# Fitting a minibinder to a nematode globin

A binder at this site must cover exposed methionines and tyrosines while satisfying the charged and polar side chains around them. The site is a largely helical surface of a globin domain-containing protein from Rhabditida.

Target sequence: MVVNTDLLKKHASQYKMGRDTAAEYHKQLFTLHPDLAEPYGAEDIDPDSLVRSQKFMMYGSSELQYFFRLPTVFGDDRQWRSALGSFKEHYDDVGFPLEKFNKVTDAFLAAMAKNAGGVTPEQKKGWEELLSKAYADMKSWGWY

Starting minibinder, 63 residues: KKKLYVFFFRPVDDDYIKLELYVKDGGKSTLTKLLVDFKEFRKILKKILKEYDDDDIEVYFPN

Here is the predicted structure of the unmutated complex.
């Protein structure tokens, strides 16, 4: 598996983080996968309203930073495992079921498409491969 | 009631997160400047989300 991490690092740097974009990932996640709203206490919230939620600005800015760190440590096995461990600990605090991590990719890419200048086919392939490896590694480690 | 203003800065490097927390409580206000790793960041986020309702938080993203 070859991942162009420089491409993904650059794409991550293009995310226009702000009050109007911070919650976009969770808006997309709960629109595409409504069952994943429950761990966040958001099962009764219209996903379109999340962009005005201060708590989801907090969740969004933090979880996007966990995603954006992954290409920076890919290729260093110890740092890769450490970065995913931090992500897992955050999900444990939320109550997010780690076995559902394979459901985040389409929501993440939708947020990148909207707020990171679009998503090229190469960027899409790179993120899909990176996040698929993260999911597989966490399974191989027994974390789900 | 306490009001929390959270300033999320661009990452200083790959391993650290820069935050500023401004707490307004009655006539007193306190600014805390933080440069923390992801483990400590997780603890801070958890504490904020437990202690403050949405109406008591205001989040900013300085450039």
């Amino acid at each position: 598996m070859v991942v162009n991490t420089d491409l993904l690092k650059k794409h991550a740097s293009q995310y226009k983080m702000g009050r109007d974009t911070a919650a976009e990932y969770h808006k997309q996640l709960f629109t595409l996968h409504p069952d994943l709203a429950e761990p966040y206490g958001a099962e009764d919230i219209d996903p379109d309203s999340l962009v005005r939620s201060q708590k989801f600005m907090m969740y969004g800015s933090s979880e996007l930073q966990y995603f954006f760190r992954l290409p920076t440590v890919f290729g260093d096995d110890r740092q890769w495992r450490s970065a995913l461990g931090s992500f897992k600990e955050h999900y444990d605090d939320v109550g997010f079921p780690l076995e559902k991590f394979n459901k985040v990719t389409d929501a993440f890419l939708a947020a990148m498409a909207k707020n990171a200048g679009g998503v090229t086919p190469e960027q899409k392939k790179g993120w899909e491969e990176l996040l698929s490896k993260a999911y597989a590694d966490m399974k191989s480690w027994g974390w789900y | 009631k306490k009001k929390l203003y959270v300033f999320f800065f661009r990452p200083v490097d790959d391993d650290y997160i820069k935050l500023e927390l401004y707490v307004k409580d009655g006539g007193k206000s306190t600014l805390t400047k933080l440069l923390v790793d992801f483990k400590e960041f997780r603890k801070i986020l958890k504490k904020i989300l437990k202690e403050y309702d949405d109406d008591d938080i205001e989040v900013y993203f300085p450039n």

All structures and outcomes here are computed predictions, with no affinity measurements behind them. Each mutant is built on the current lead, initially the starting design, and compared with it. Residues belong to the binder unless labelled as the target's.

## Mutant 1: R10Q, D54Q, V59I

Loop residue R10 grazes target S13, while D54 hydrogen-bonds to target S53 and the backbone of target Q54 and K55. Strand residue V59 rests against target Q54, M57 and M58.

The predicted effect is strongly negative. Q54 loses the bonds to the target backbone, and I59 stops packing against target Q54. Aspartate may cap that helix end better than glutamine, although no mutation is isolated here.

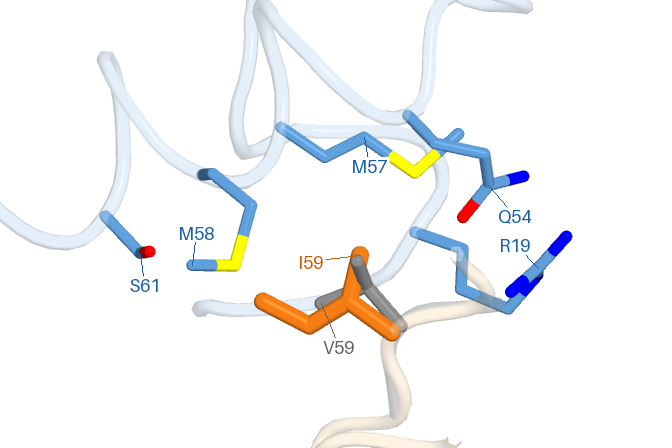
V59I near target Q54, M57 and M58, with the old side chain gray, the new one orange and target residues blue. Throughout, dashed lines are the polar contacts of just the one model drawn; only those that persist from model to model count as bonds in the text.

## Mutant 2: R42H, L49E, I57L

On the helix, R42 forms salt bridges with target E89 and D93, and L49 touches target K55 and Y59. Strand residue I57 meets target Q54.

This mutant is predicted to bind worse. E49 pairs with target K55 and L57 reaches target M58, but these gains may not repay the salt bridges that H42 gives up.

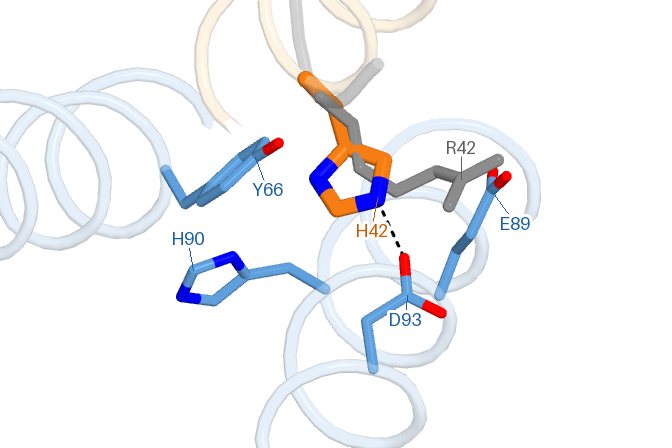
R42H beside target E89, H90 and D93.

## Mutant 3: R42H

Now R42, the partner of target E89 and D93, changes alone.

The mutation is predicted to weaken binding. H42 hydrogen-bonds to target H90 and D93, but a shorter, mostly neutral histidine probably cannot replace arginine's charge at this acidic patch.

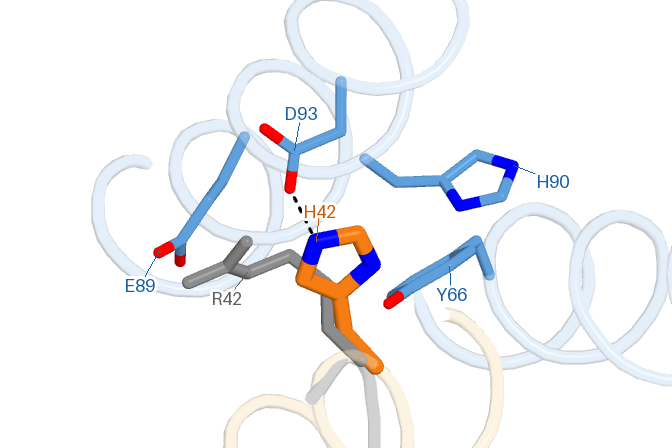
R42H with target Y66, E89, H90 and D93.

## Mutant 4: F8V, I48W, Y60F

In the sheet, F8 contacts target M58 and S61, and Y60 contacts target R19. Helix residue I48 leans on target M58.

The combination scores far below the current lead. W48 keeps its partner, but V8 and F60 hardly reach the target. Lost packing is a plausible cause, though tryptophan's bulk may also matter.

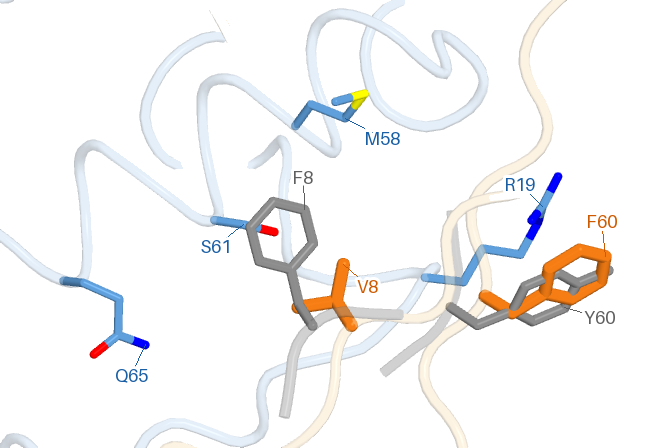
F8V and Y60F near target R19, M58 and S61.

## Mutant 5: V12P

V12 sits in a loop and makes no lasting contact with the target.

The predicted effect is positive, and V12P joins the current lead. Proline makes no lasting contact either, but L49 and I57 gain target M58 as V6 loses it, and F61 gains target M57. A stiffer loop may subtly reseat the binder.

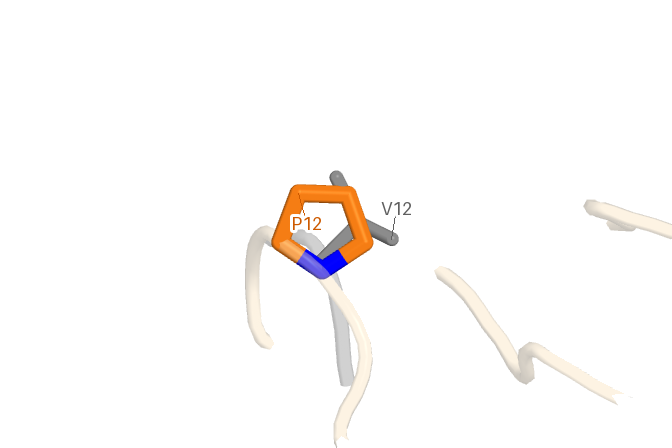
V12P, with no target residue close enough to draw.

## Mutant 6: R10L, L45I, L49F

R10 brushes target S13. Helix residues L45 and L49 both touch target M58, with L49 also reaching target K55 and Y59.

Together the mutations are predicted to diminish binding sharply. I45 and F49 keep the same partners, and L10 loses only a marginal contact, so the contacts do not explain the drop.

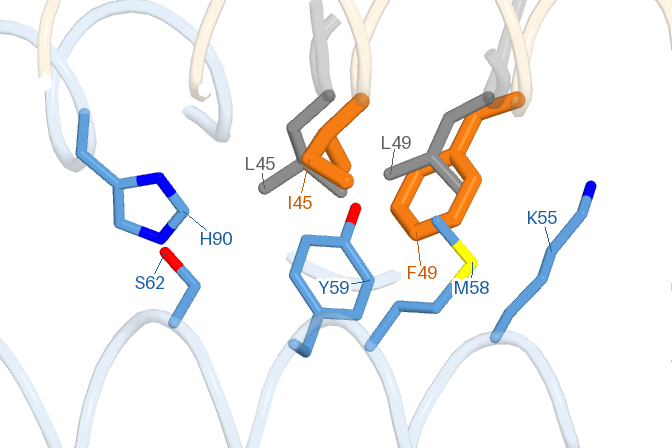
L45I and L49F near target K55, M58 and Y59.

## Mutant 7: L49F

Only L49 changes, where it lies against target K55, M58 and Y59.

Predicted binding is essentially unchanged, and leucine stays. F49 covers the same residues, suggesting that the ring fits and that mutant 6 suffers from R10L, L45I or the combination.

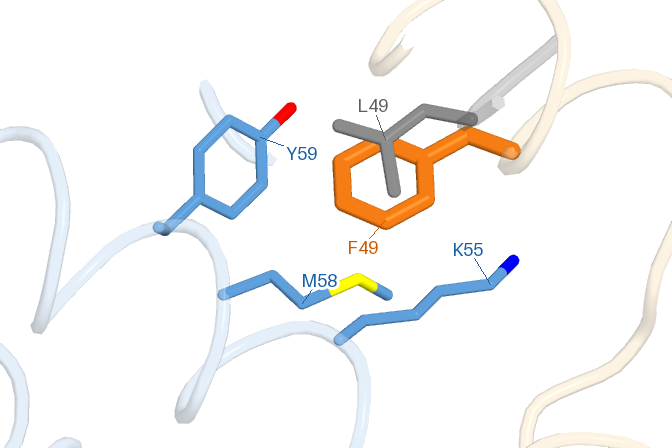
L49F against target K55, M58 and Y59.

## Mutant 8: D13G, K24E, K39R

Loop residue D13 and strand residue K24 have no regular target partners. On the helix, K39 skims target S86 and E89.

This mutant is predicted to bind much worse. R39 forms a salt bridge with target E89, yet F8 and L49 lose target M58, and Y60 loses target R19. Glycine's flexibility or the charge reversal may disturb packing indirectly.

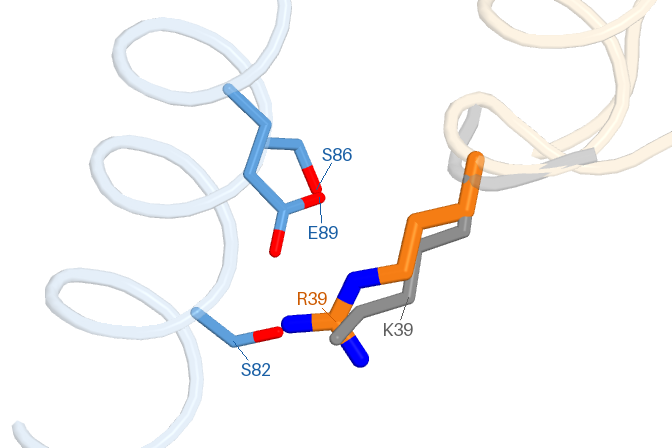
K39R near target S82, S86 and E89.

## Mutant 9: F38Q, R42H, L49F

Helix residue F38 lies against target Q65, Y66 and R69. R42 pairs with target E89 and D93, and L49 covers target K55, M58 and Y59.

The predicted effect is negative. Q38 adds a hydrogen bond to the backbone of target Q65, and F49 keeps its partners. The salt bridges missing from H42 are the likeliest cost.

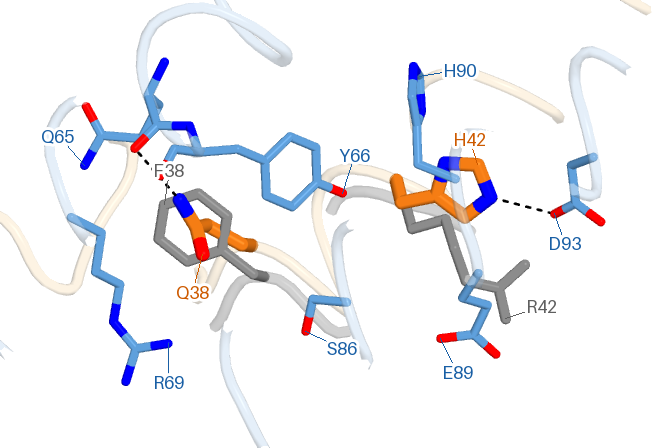
F38Q and R42H near target Q65, R69, E89 and D93.

## Mutant 10: R42H

R42, still paired with target E89 and D93, changes alone in the design carrying P12.

The mutant scores below the current lead. H42 again trades salt bridges for hydrogen bonds to target H90 and D93, reinforcing the case for positive charge here.

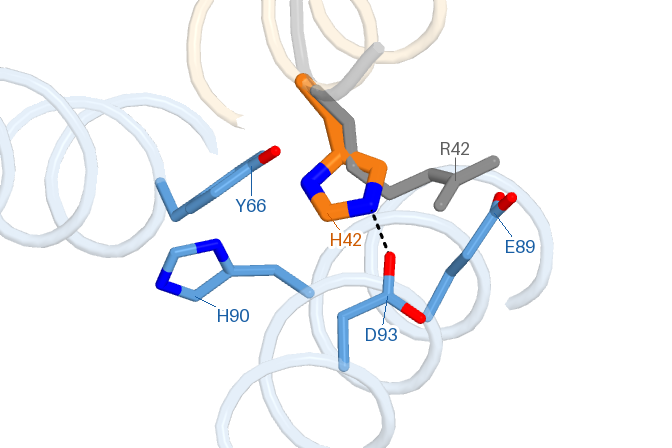
R42H facing target E89, H90 and D93.

## Mutant 11: R10L, F38Q, L49F

R10 just reaches target S13, F38 meets target Q65, Y66 and R69, and L49 meets target K55, M58 and Y59.

The set is predicted to weaken binding greatly. L10 now touches target S61 and Q65, Q38 retains only target Y66, and F49 keeps its partners. R10L, shared with mutant 6, is suspect but is not tested alone.

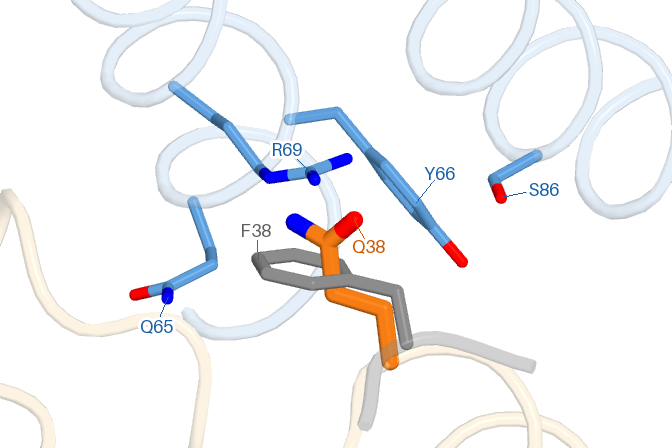
F38Q near target Q65, Y66 and R69.

## Mutant 12: F38Q

The F38 ring, resting on target Q65, Y66 and R69, gives way to an amide.

The predicted effect is about neutral, so the current lead stands. Q38 hydrogen-bonds to target Q65 and R69 and still touches target Y66. Polar bonds apparently compensate for the lost ring.

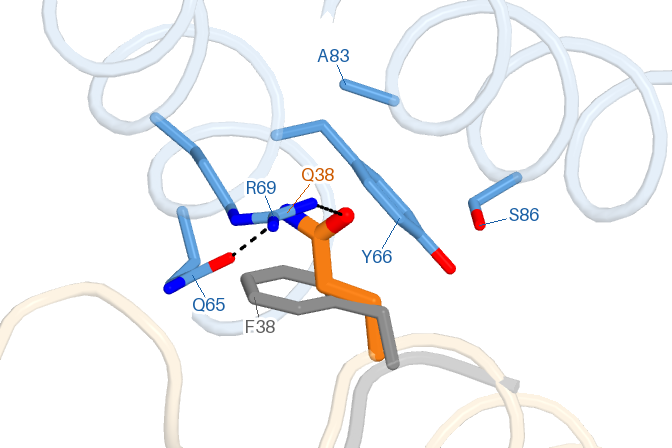
F38Q among target Q65, Y66, R69 and S86.

## Mutant 13: I57Y, V59L, Y60H

These residues share a strand. I57 and V59 nestle against target Q54 and M58, the V59 backbone hydrogen-bonds to target R19 and Q54, and Y60 touches target R19.

The mutant scores far below the current lead. It cannot be placed reliably on the target, so its contacts are unknown. Larger side chains at 57 and 59 might prevent the strand from seating.

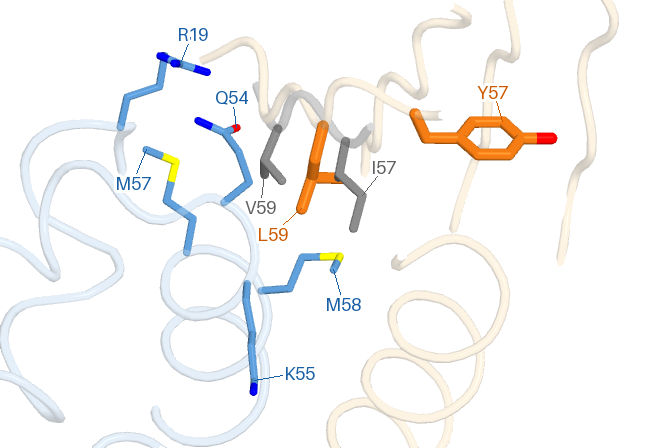
I57Y and V59L, overlaid on the earlier design's pose, near target R19, Q54 and M58.

## Mutant 14: V23L, F38Q, K39R

Strand residue V23 has no consistent target contact. F38 touches target Q65, Y66 and R69, while K39 grazes target S86 and E89.

The trio is predicted to boost binding, and all three mutations enter the current lead. Q38 hydrogen-bonds to target Q65 and R69. R39 hydrogen-bonds to target S82 and forms a salt bridge with target E89, while L23 stays off the interface. The polar neighbours may work together, but no single mutation can take credit: F38Q alone is neutral, and K39R also appears in mutant 8.

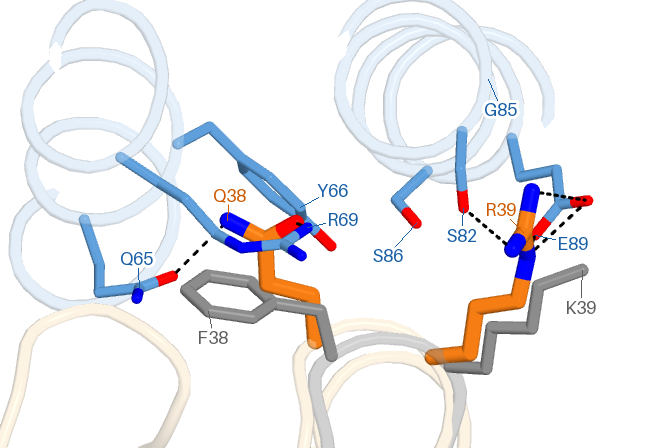
F38Q and K39R near target Q65, R69, S82 and E89.

## Mutant 15: Y16Q, R42M, L49M

Loop residue Y16 brushes target Q65, R42 bridges target E89 and D93, and L49 covers target K55, M58 and Y59.

The predicted effect is severely negative. M49 keeps its partners, Q16 has none, and M42 settles against target S62, Y66 and H90 without salt bridges. As with histidine, lost charge probably contributes.

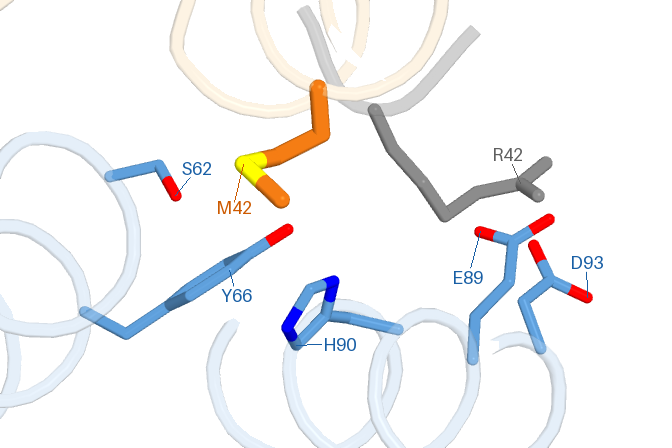
R42M among target S62, Y66, E89, H90 and D93.

## Mutant 16: D15S

Loop residue D15 forms a salt bridge with target R69.

This mutant scores about level with the current lead, which keeps aspartate. S15 only skims target Q65 and R69. The bridge seems to add little, perhaps because water competes for both charges.

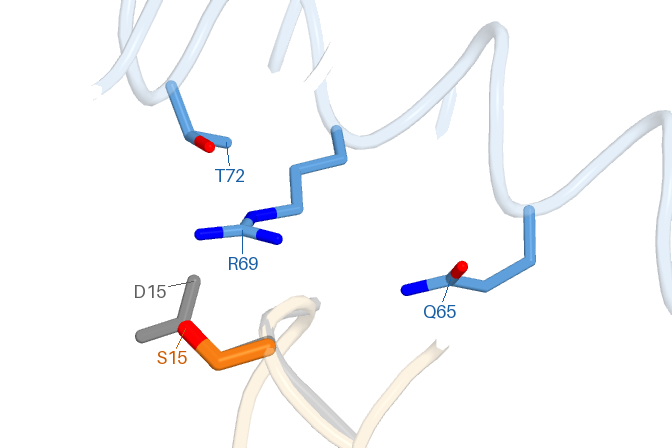
D15S near target Q65, R69 and T72.

## Mutant 17: D14S, R39K, R42H

Loop residue D14 touches target T72 and hydrogen-bonds through its backbone to target Q65. Both arginines pair with target E89, and R42 also with target D93.

This design is predicted to bind far worse. S14 disengages, neither K39 nor H42 forms a salt bridge, and Q38 loses its hydrogen bonds. The polar network appears to unravel.

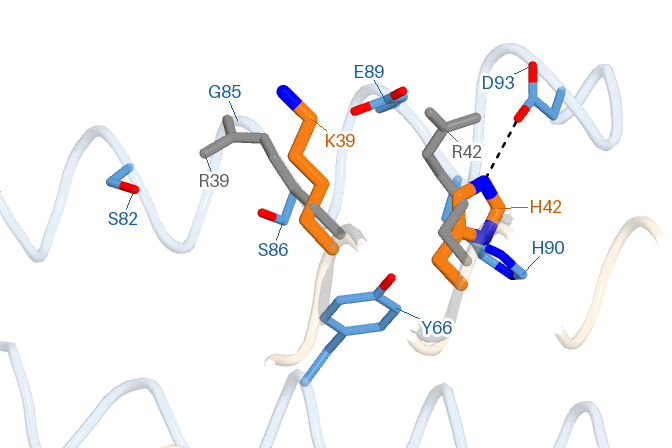
R39K and R42H near target S82, E89, H90 and D93.

## The final design and what the target wants

Mutant 14 is the best overall. It carries V12P, V23L, F38Q and K39R and is predicted to bind far better than the starting design, with a confidently modelled interface.

Final sequence: KKKLYVFFFRPPDDDYIKLELYLKDGGKSTLTKLLVDQREFRKILKKILKEYDDDDIEVYFPN

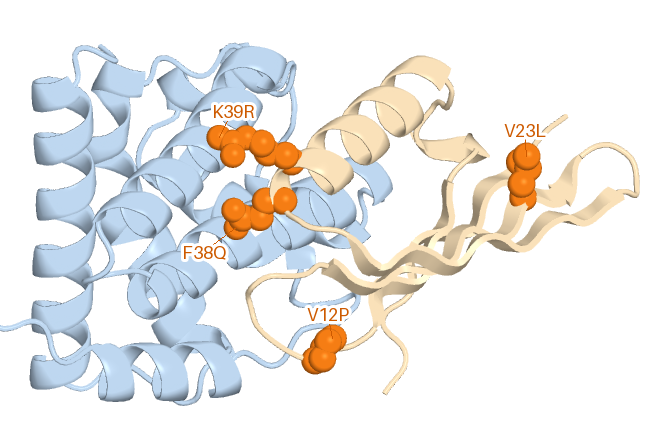
The final complex, with the target pale blue, the binder pale orange and side chains that differ from the start as orange spheres.

The predictions favor hydrophobic cover for target M58, supplied by F8, L45, I48, L49, I57 and V59, with phenylalanine also tolerated at 49. Nearby, the favored design has D54 bonding to the target backbone, and the aromatic Y60 and F61 against target R19.

For target E89 and D93, the predictions favor positive charge, most clearly arginine at 42, accompanied by R39 and K46. Position 38 accepts phenylalanine or glutamine, the salt bridge from D15 looks dispensable, and proline at 12 helps from outside the interface.

The clearest change to avoid is replacing R42 with a neutral side chain. The predictions also caution against shrinking F8, replacing R10 or D54, and enlarging 57 and 59 together, although that evidence comes only from combined mutations.